A binder to this site on the MmcQ/YjbR family DNA-binding protein from Actinocatenispora faces a mixed surface. Acidic loops lie beside arginines and exposed nonpolar side chains, and any polar group that loses its water needs a new partner. The structures and outcomes here are all computed rather than measured, so every binding effect is a prediction.

Target: MAGATFEQVRGIALGLPGAEEVSTWGTETVFQVGGKMFAVAAPDEPHATVKSTPDEQASLVARDPDTYAVAPTTGRFGWVRVELARVDPAALRALLVAAWRAAAPRRLTTGYDTEPT

Starting antibody Fv: VH: QVQLVQSGAEVKKPGASVKVSCKASGYTFTSSIMHWVRQAPGQGLEWMGRINPGNVITKYAPRLQDRVTMTRDTSTSTVYMELSSLRSEDTAVYYCARNERFIRSMAYWGQGTTVTVSS VL: DVVMTQSPLSLPVTLGQPASISCKSSQSVDNGDLINRLNWFQQRPGQSPRRLIYEASNRSSGVPDRFSGSGSGTDFTLKISRVEAEDVGVYYCMQDFQYPYTFGQGTRLEIK

The two are predicted to dock like this:
């Protein structure tokens, strides 16, 4: 089944160790761990912005330009925009876990890696 | 080519309602947010609200919330804005405007629909 | 509501000279220091608005490179490096950070 929702983004992100949502002042929700942002989404926006690397961003866009785009402002830091209606939910989960891992302190990532998923 | 074509001008009396249409073409209708923006004669731009045509979630400007309704028809790729209990200060050009894919920002604008409210 | 205040409101410019328009928001319109939710629109006489700049500094496709946007937080600027006759019109900044989305009052650019 293709496609994901904001609630799935939120559910995945907040299920990761130490992850928090920050947003009551604007229309967007920022997901962070240890004070570092790893994803941004909004309840009724058609896309989410997820932290990645420049190499992975380029690979995603090359393989599926209808689903992935370089983020306009943050793209130089490897952030990718994801069209939620088109993204495979398993791919979305993998992207969010990778984003969280890049932001999270080692103690949280070590614990996560030793537990069954 | 993205196009937004709006319905024609309307003349209404105070207390009536108006429903303006915006027919979209050249893109996947359900993939981008549609906004409505109005401009009173000689005045600036006022954001009225937005609709996500994919899931029908709407957000309205608070001062219009009790009078505005936005809907869509996927079979005709058309968004509608209905404003009720019209007053003379609702006289304006009403624009639909669409976000660009992947970007929150009104990239494509309709030609405008003039609504005149006079007694 | 986030109030967007433009200056100047009227901007007479000599052809070929630079122009600068300021937009100040009553609160920060950035997304946790990640994205500035600030847009610039041009409305030529008798026409629909046209987007020039999104996310403070990204120029829309088809917009000449003499237009540039800068700024962050609460202070934003639209610059035209060399004004041409076709630039006559009203320029609006707009925030899409929080509801309701709001526009500045507009800056009317004229050739003197």
């Amino acid at each position: 089944m293709a496609g994901a929702t904001f609630e799935q983004v939120r559910g995945i992100a907040l299920g990761l160790p130490g992850a928090e949502e920050v947003s009551t002042w604007g229309t967007e929700t920022v997901f962070q761990v240890g004070g570092k942002m790893f994803a941004v989404a909004a309840p009724d926006e058609p896309h989410a912005t997820v932290k990645s690397t420049p190499d992975e961003q380029a690979s995603l866009v090359a393989r599926d330009p209808d689903t992935y785009a370089v983020a306009p402002t943050t793209g130089r830091f490897g952030w990718v925009r994801v069209e939620l209606a088109r993204v495979d939910p398993a791919a979305l989960r993998a992207l969010l876990v990778a984003a969280w891992r890049a932001a999270a302190p080692r103690r949280l990532t070590t614990g996560y890696d030793t537990e069954p998923t | 080519q993205v196009q937004l074509v709006q319905s024609g001008a309307e003349v209404k009396k105070p207390g009536a309602s108006v429903k303006v249409s915006c027919k979209a073409s050249g893109y996947t209708f359900t993939s981008s947010i549609m906004h409505w923006v109005r401009q009173a004669p000689g005045q600036g731009l006022e954001w009225m609200g937005r609709i996500n045509p994919g899931n029908v979630i709407t957000k309205y400007a608070p001062r219009l919330q009790d009078r505005v309704t936005m809907t869509r028809d996927t079979s005709t790729s058309t968004v509608y804005m209905e404003l009720s209990s019209l007053r003379s200060e609702d006289t304006a050009v009403y624009y639909c405007a669409r976000n660009e894919r992947f970007i929150r920002s009104m990239a494509y604008w309709g030609q405008g629909t003039t609504v005149t409210v006079s007694s | 509501d986030v109030v967007m205040t433009q200056s100047p409101l009227s901007l007479p410019v000599t052809l070929g000279q630079p122009a600068s328009i300021s937009c100040k928001s009553s609160q920060s319109v950035d997304n946790g220091d990640l994205i500035n939710r600030l847009n610039w629109f041009q409305q030529r006489p008798g026409q629909s608005p046209r987007r020039l700049i999104y996310e403070a500094s990204n120029r829309s496709s088809g917009v000449p490179d003499r237009f540039s946007g800068s700024g962050s937080g609460t202070d934003f600027t639209l610059k035209i490096s060399r004004v041409e006759a076709e630039d006559v019109g009203v320029y609006y900044c707009m925030q899409d950070f929080q509801y309701p989305y709001t526009f500045g009052q507009g800056t009317r650019l004229e050739i003197k």

Binder residues carry H: for the heavy chain or L: for the light chain, and target residues have no prefix. Numbering runs sequentially along each chain, not by an antibody scheme. Each trial mutates the template, the best design so far.

## Trial 1

Does L:N31V with L:E55W hurt or help binding?

Prediction: It hurts. In the template, L:Asn31 hydrogen-bonds to Glu28, while L:Glu55 touches Pro72, hydrogen-bonds to Thr73 and forms a salt bridge with Arg81. The variant has no reliable pose, but losing these polar partnerships is a plausible cost.

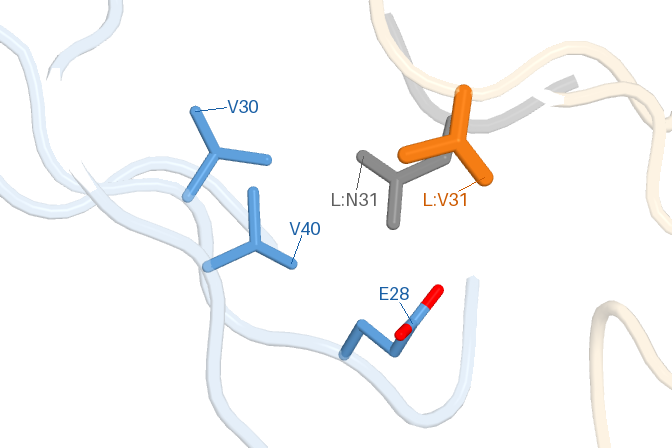
L:N31V overlaid on the template's pose near Glu28, Val30 and Val40, with the old side chain gray, the new one orange and target residues blue. The close-ups each come from a single predicted structure, whose polar contacts are dashed; the text counts only contacts that most of the models share.

## Trial 2

What's the binding verdict on H:F102Y?

Prediction: Unfavorable, with weaker binding. H:Phe102 in CDR-H3 nestles against Thr67, Tyr68, Ala69, Arg81 and Glu83, and its backbone hydrogen-bonds to Arg81. An added hydroxyl may fit poorly there, though the variant's placement is uncertain.

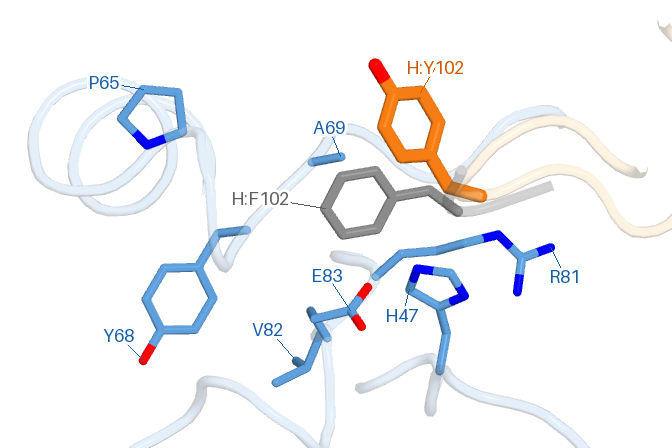
H:F102Y among His47, Tyr68, Ala69, Arg81 and Glu83.

## Trial 3

What's the binding outcome of H:I57L?

Prediction: No meaningful shift. H:Ile57 rests on Asp44, whereas leucine only grazes Pro43 and Asp44, and the H:Arg50 salt bridge to Glu45 disappears. These changes seem tolerated, but the template keeps isoleucine.

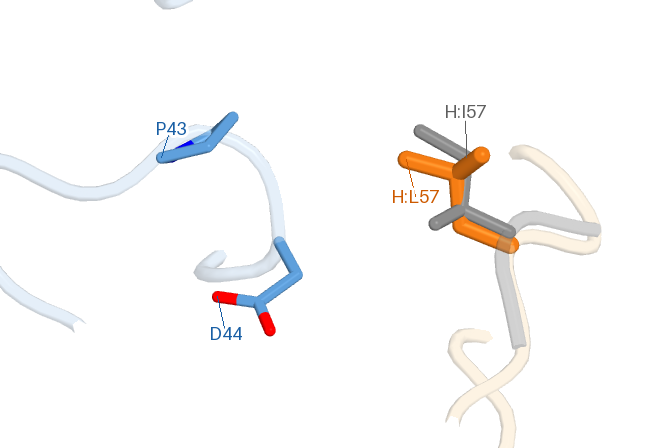
H:I57L beside Pro43 and Asp44.

## Trial 4

Is H:I33V with H:I103F a downgrade from the template?

Prediction: Yes, a large one. H:Ile33 lies against Pro46 and H:Ile103 against Pro72. Shortening one side chain could leave a gap and enlarging the other could cause crowding, but no dependable structure shows either effect.

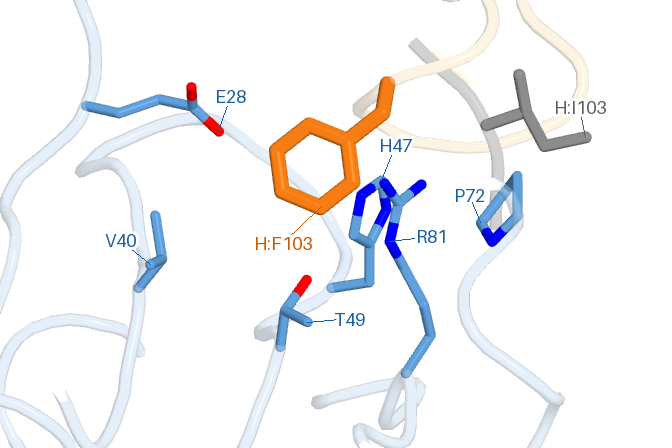
H:I103F overlaid on the template's pose near His47, Pro72 and Arg81.

## Trial 5

Does L:E55H with L:N58F give tighter, looser or the same binding?

Prediction: Looser. Both original CDR-L2 residues hydrogen-bond to Thr73, and L:Glu55 also pairs with Arg81. The new contacts are unresolved, but histidine lacks the negative charge and phenylalanine the amide, which may explain the decline.

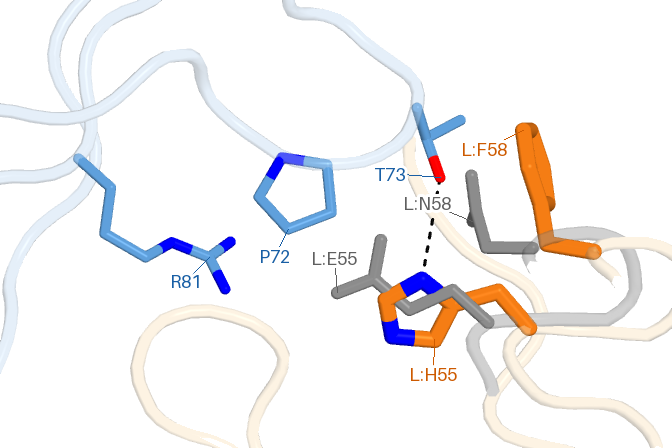
L:E55H and L:N58F near Pro72, Thr73 and Arg81.

## Trial 6

Does H:R50Y with L:L34S weaken or strengthen association?

Prediction: It weakens it greatly. H:Arg50 engages the Asp44 backbone and the Glu45 carboxylate, while L:Leu34 leans on Met37, Thr74 and Trp79. The variant cannot be placed with confidence. Lost charge pairing, lost nonpolar bulk or both could be responsible.

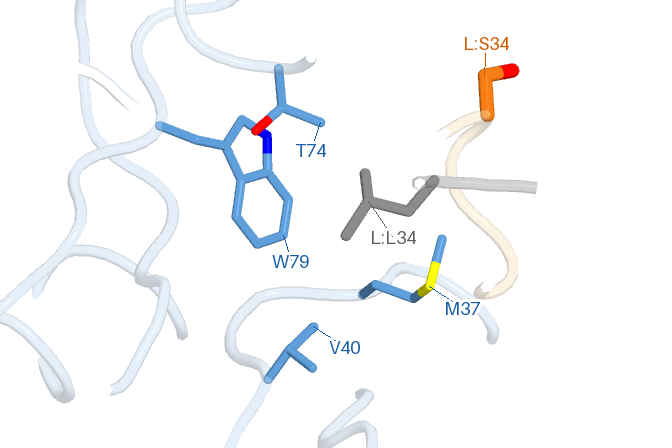
L:L34S overlaid on the template's pose near Met37, Thr74 and Trp79.

## Trial 7

Does H:R101Y with L:R37L hurt or help binding?

Prediction: It hurts badly. H:Arg101 hydrogen-bonds to the Asp66 backbone, and L:Arg37 pairs with Glu28. They also sit near like charges, Arg86 and Arg81 respectively. No trustworthy pose emerges, but the result suggests that their combined attractions outweigh that repulsion.

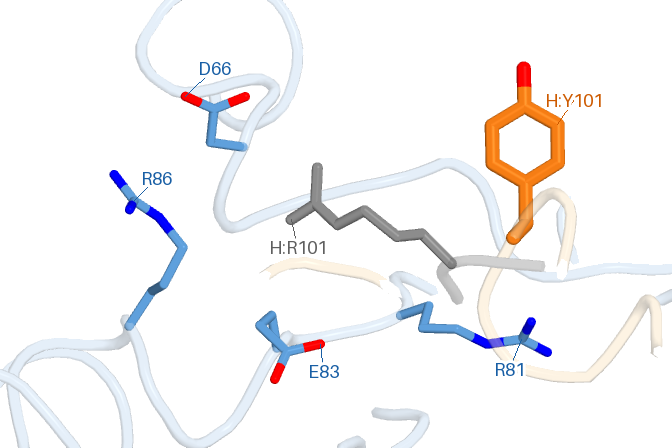
H:R101Y near Asp66, Arg81, Glu83 and Arg86.

## Trial 8

What's the binding verdict on H:G54R with L:N31F?

Prediction: Favorable, with much stronger binding. H:Gly54 has no steady contact, whereas arginine reaches the Ala4 backbone with a hydrogen bond and lies against Ala85. L:Phe31 trades asparagine's hydrogen bond to Glu28 for packing against Trp25, Glu28, Val30 and Val40, a largely nonpolar patch that should suit a ring.

Neighboring CDR-H2 residues gain contacts with Pro43 and Asp44, while packing is lost between H:Phe102 and Arg81 and between L:Leu34 and Trp79. Neither mutation can take sole credit, and both enter the template.

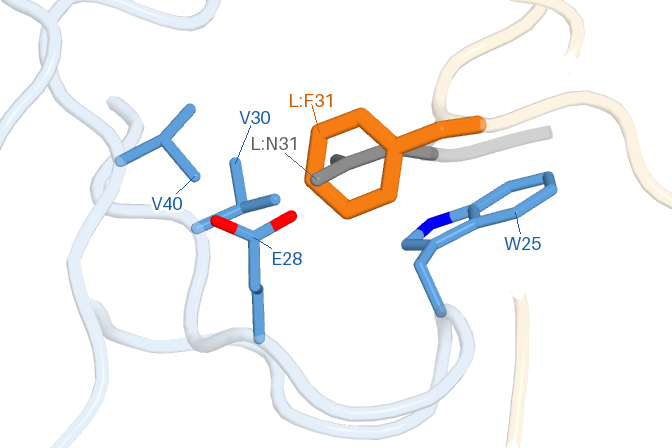
L:N31F among Trp25, Glu28, Val30 and Val40.

## Trial 9

What's the binding outcome of H:I33F with H:R50H?

Prediction: A large reduction. H:Ile33 meets Pro46, next to where H:Arg50 holds Asp44 and Glu45. The variant's geometry is uncertain, but phenylalanine may crowd this loop, and the shorter, mostly neutral histidine is probably a poor partner for Glu45.

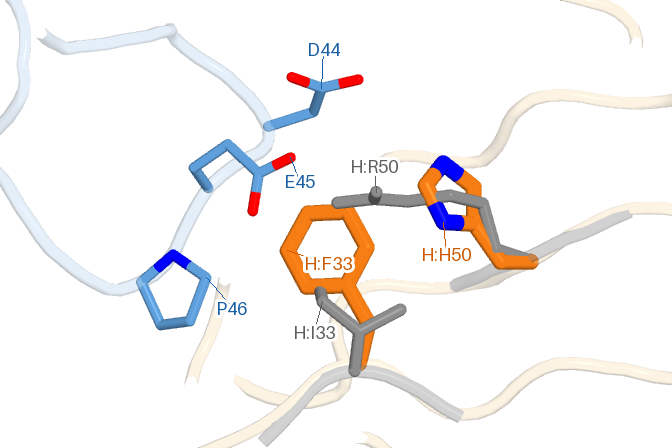
H:I33F and H:R50H overlaid on the template's pose beside Asp44, Glu45 and Pro46.

## Trial 10

Should L:G32A be considered a downgrade from the template?

Prediction: No, an upgrade. Glycine only brushes Trp25 and Met37, while alanine packs against both. Its methyl group probably fills a small space beside these nonpolar side chains. The mutation joins the template.

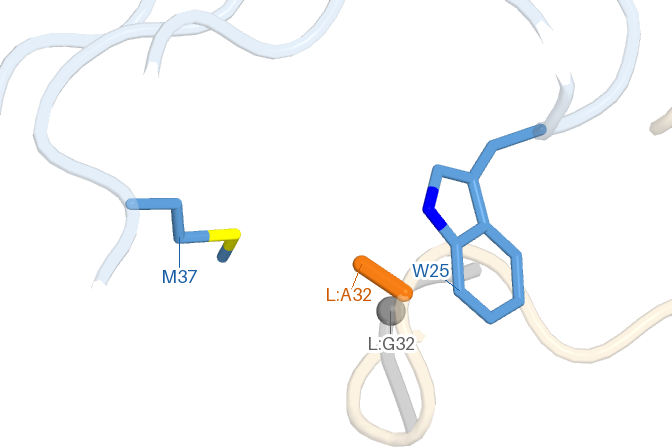
L:G32A beside Trp25 and Met37.

## Trial 11

With H:N52I and L:D33P, is binding tighter, looser or the same?

Prediction: Much looser. H:Asn52 only skims Asp44, Glu45 and Pro46, and L:Asp33 hardly reaches Trp25. These faint contacts do not explain the loss, and the variant has no dependable pose. Altered loop shape is one possibility.

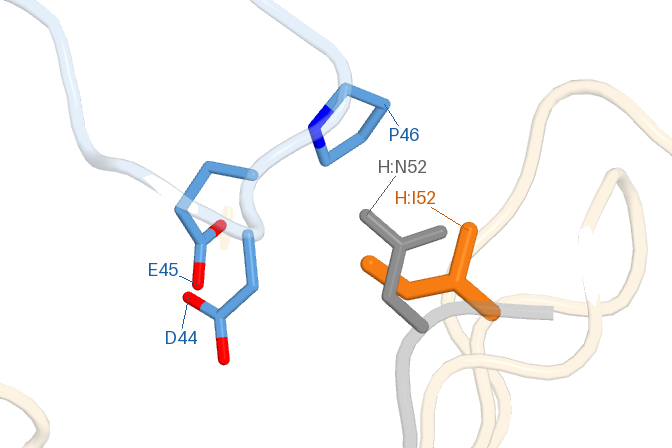
H:N52I near Asp44, Glu45 and Pro46.

## Trial 12

Does H:F102L weaken or strengthen association?

Prediction: It weakens it sharply. Leucine keeps the backbone hydrogen bond and the packing with Ala69, Arg81 and Glu83, but loses His47, Thr67 and Tyr68. H:Arg101 also loses a salt bridge to Asp66. Taken with the tyrosine result, this suggests a pocket suited to an unsubstituted ring.

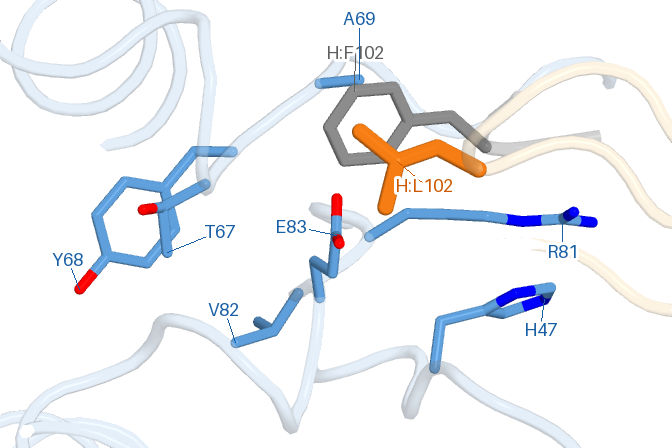
H:F102L among His47, Thr67, Tyr68, Ala69, Arg81 and Glu83.

## Trial 13

Do H:N55M, L:L34F and L:Y99F together hurt or help binding?

Prediction: They hurt greatly. L:Phe34 meets Met37 and Thr74 more fully than leucine does. However, H:Met55 gives up a hydrogen bond to the Pro43 backbone, and L:Phe99, though resting on Gly26 and Thr27, gives up one to Asp44. H:Ile57 and H:Lys59 lose packing on that acidic loop, while H:Arg50 and H:Asn52 gain polar contacts there. The losses apparently dominate, but no mutation is isolated.

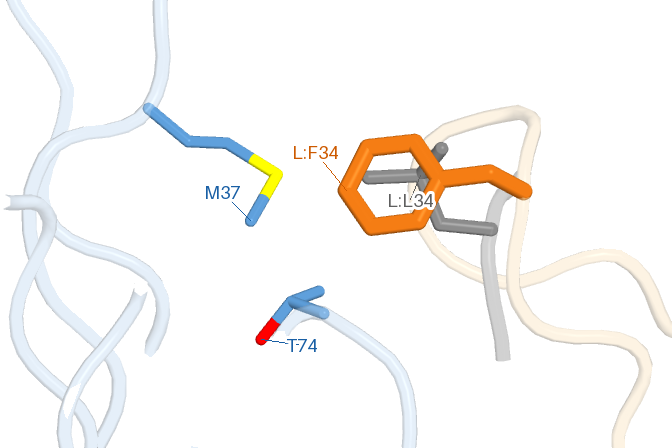
L:L34F beside Met37 and Thr74.

## Trial 14

What's the binding verdict on L:D30L, L:I35V and L:N58L together?

Prediction: Favorable, with stronger binding. L:Leu30, like the aspartate it replaces, only grazes Trp25. Packing at L:35 shifts from Thr74 to Thr73, and L:Leu58 exchanges a hydrogen bond to Thr73 for contact with Pro72. A better nonpolar fit around this helical segment may contribute, though the effects cannot be separated. All three enter the template.

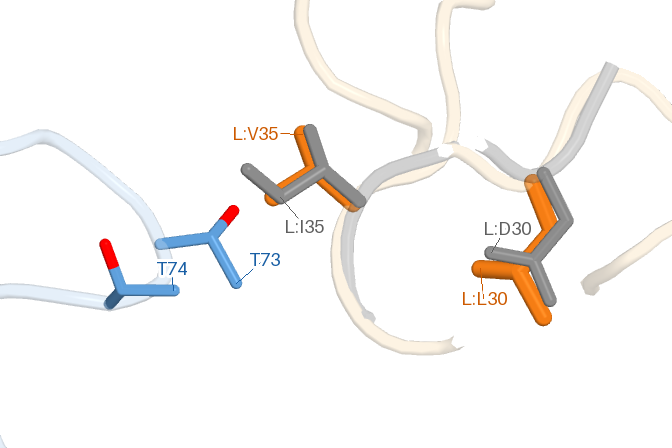
L:I35V and L:D30L, shown with Thr73 and Thr74.

## Trial 15

What's the binding outcome of L:F31E?

Prediction: A large reduction. The ring's packing with Trp25, Glu28, Val30 and Val40 gives way to a negative charge near Glu28. L:Ala32 and L:Leu34 also lose packing, although L:Asp33 and L:Gln98 gain contacts. Repulsion and an uncovered nonpolar patch probably both matter.

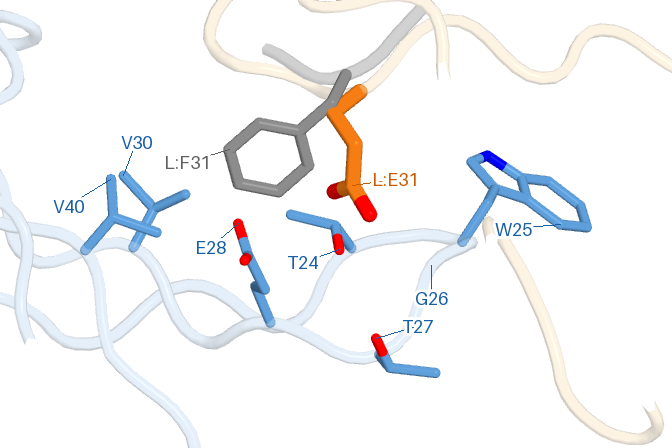
L:F31E near Trp25, Glu28, Val30 and Val40.

## Trial 16

Is the combination of H:R54N, L:F31P and L:Y99F a downgrade from the template?

Prediction: Yes, a steep one. H:Asn54 loses the bond to Ala4 and scarcely reaches Ala85. L:Pro31 replaces the ring's broad packing with a faint touch on Glu28, and L:Phe99 keeps Thr27 but cannot hydrogen-bond to Asp44. Heavy-chain contacts with Pro43 and a salt bridge to Glu83 also vanish. Any of these losses could contribute.

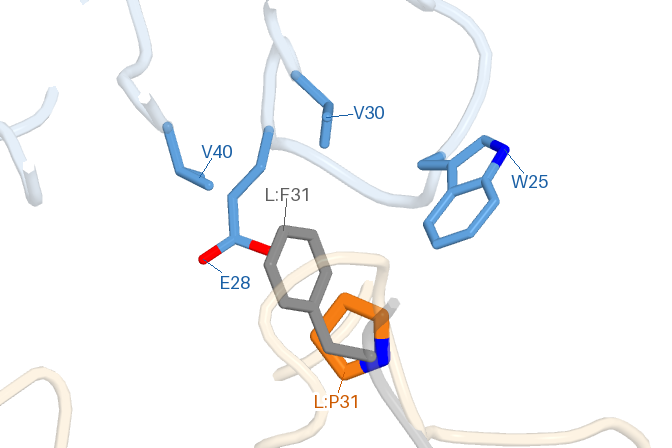
L:F31P near Trp25, Glu28, Val30 and Val40.

## Trial 17

Does H:F102Y with H:R104S give tighter, looser or the same binding?

Prediction: Much looser. H:Arg104 hydrogen-bonds to Thr27 and forms salt bridges with Glu28 and Glu45, while serine only brushes Glu45, His47 and Arg81. H:Tyr102 gains a bond to the Asp66 backbone but loses packing that includes His47, Thr67 and Tyr68. H:Ile103 leaves Pro72, and the salt bridges from H:Arg101 to Glu83 and L:Arg37 to Glu28 break. Removing the arginine probably costs binding, but tyrosine alone is unfavorable on an earlier template, so their shares are unclear.

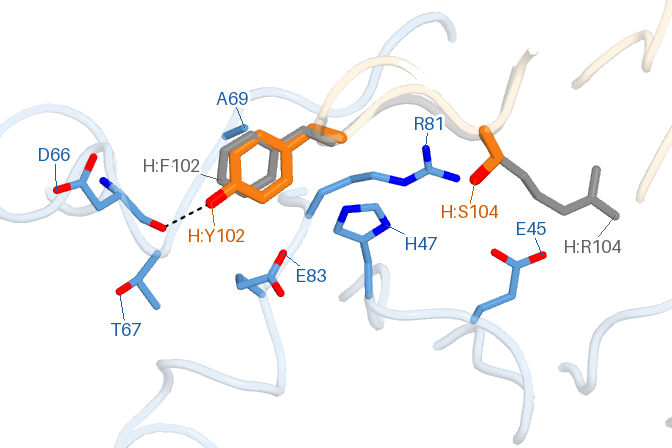
H:F102Y and H:R104S near Glu45, His47, Asp66, Arg81 and Glu83.

## What the target wants

The best design comes from trial 14 and is predicted to bind far better than the start. It carries H:G54R, L:D30L, L:N31F, L:G32A, L:I35V and L:N58L.

Final design: VH: QVQLVQSGAEVKKPGASVKVSCKASGYTFTSSIMHWVRQAPGQGLEWMGRINPRNVITKYAPRLQDRVTMTRDTSTSTVYMELSSLRSEDTAVYYCARNERFIRSMAYWGQGTTVTVSS VL: DVVMTQSPLSLPVTLGQPASISCKSSQSVLFADLVNRLNWFQQRPGQSPRRLIYEASLRSSGVPDRFSGSGSGTDFTLKISRVEAEDVGVYYCMQDFQYPYTFGQGTRLEIK

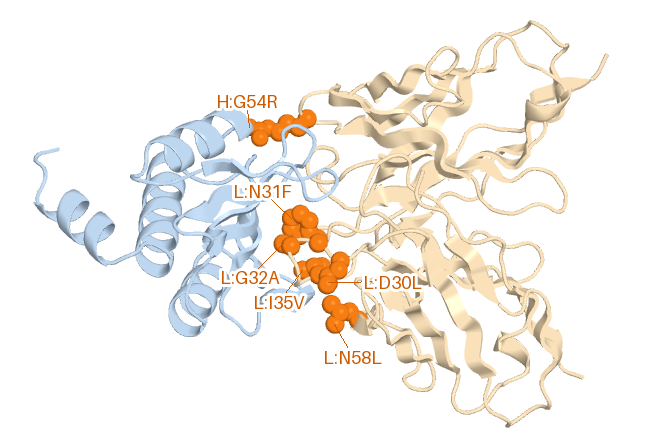
The final complex, with the target pale blue, the binder pale orange and side chains that differ from the start as orange spheres.

The predictions favor nonpolar packing alongside paired charges. The clearest evidence, from single mutations, supports phenylalanine at H:102 against His47, Tyr68 and Ala69, phenylalanine at L:31 over Trp25, Val30 and Val40, and alanine at L:32 beside Trp25 and Met37.

Combined mutations give less direct support to arginines at H:50, H:101, H:104 and L:37 facing the target's acids, and at H:54 reaching Ala4. They likewise favor hydrogen-bonding side chains at H:Asn55, L:Glu55 and L:Tyr99, and aliphatic ones at H:Ile33, H:Ile103 and L:Leu58 against the target's prolines. H:57 accepts isoleucine or leucine.

The predictions argue against placing an acid at L:31 near Glu28, using leucine or tyrosine at H:102, or stripping the acidic loops of their charged and hydrogen-bonding partners.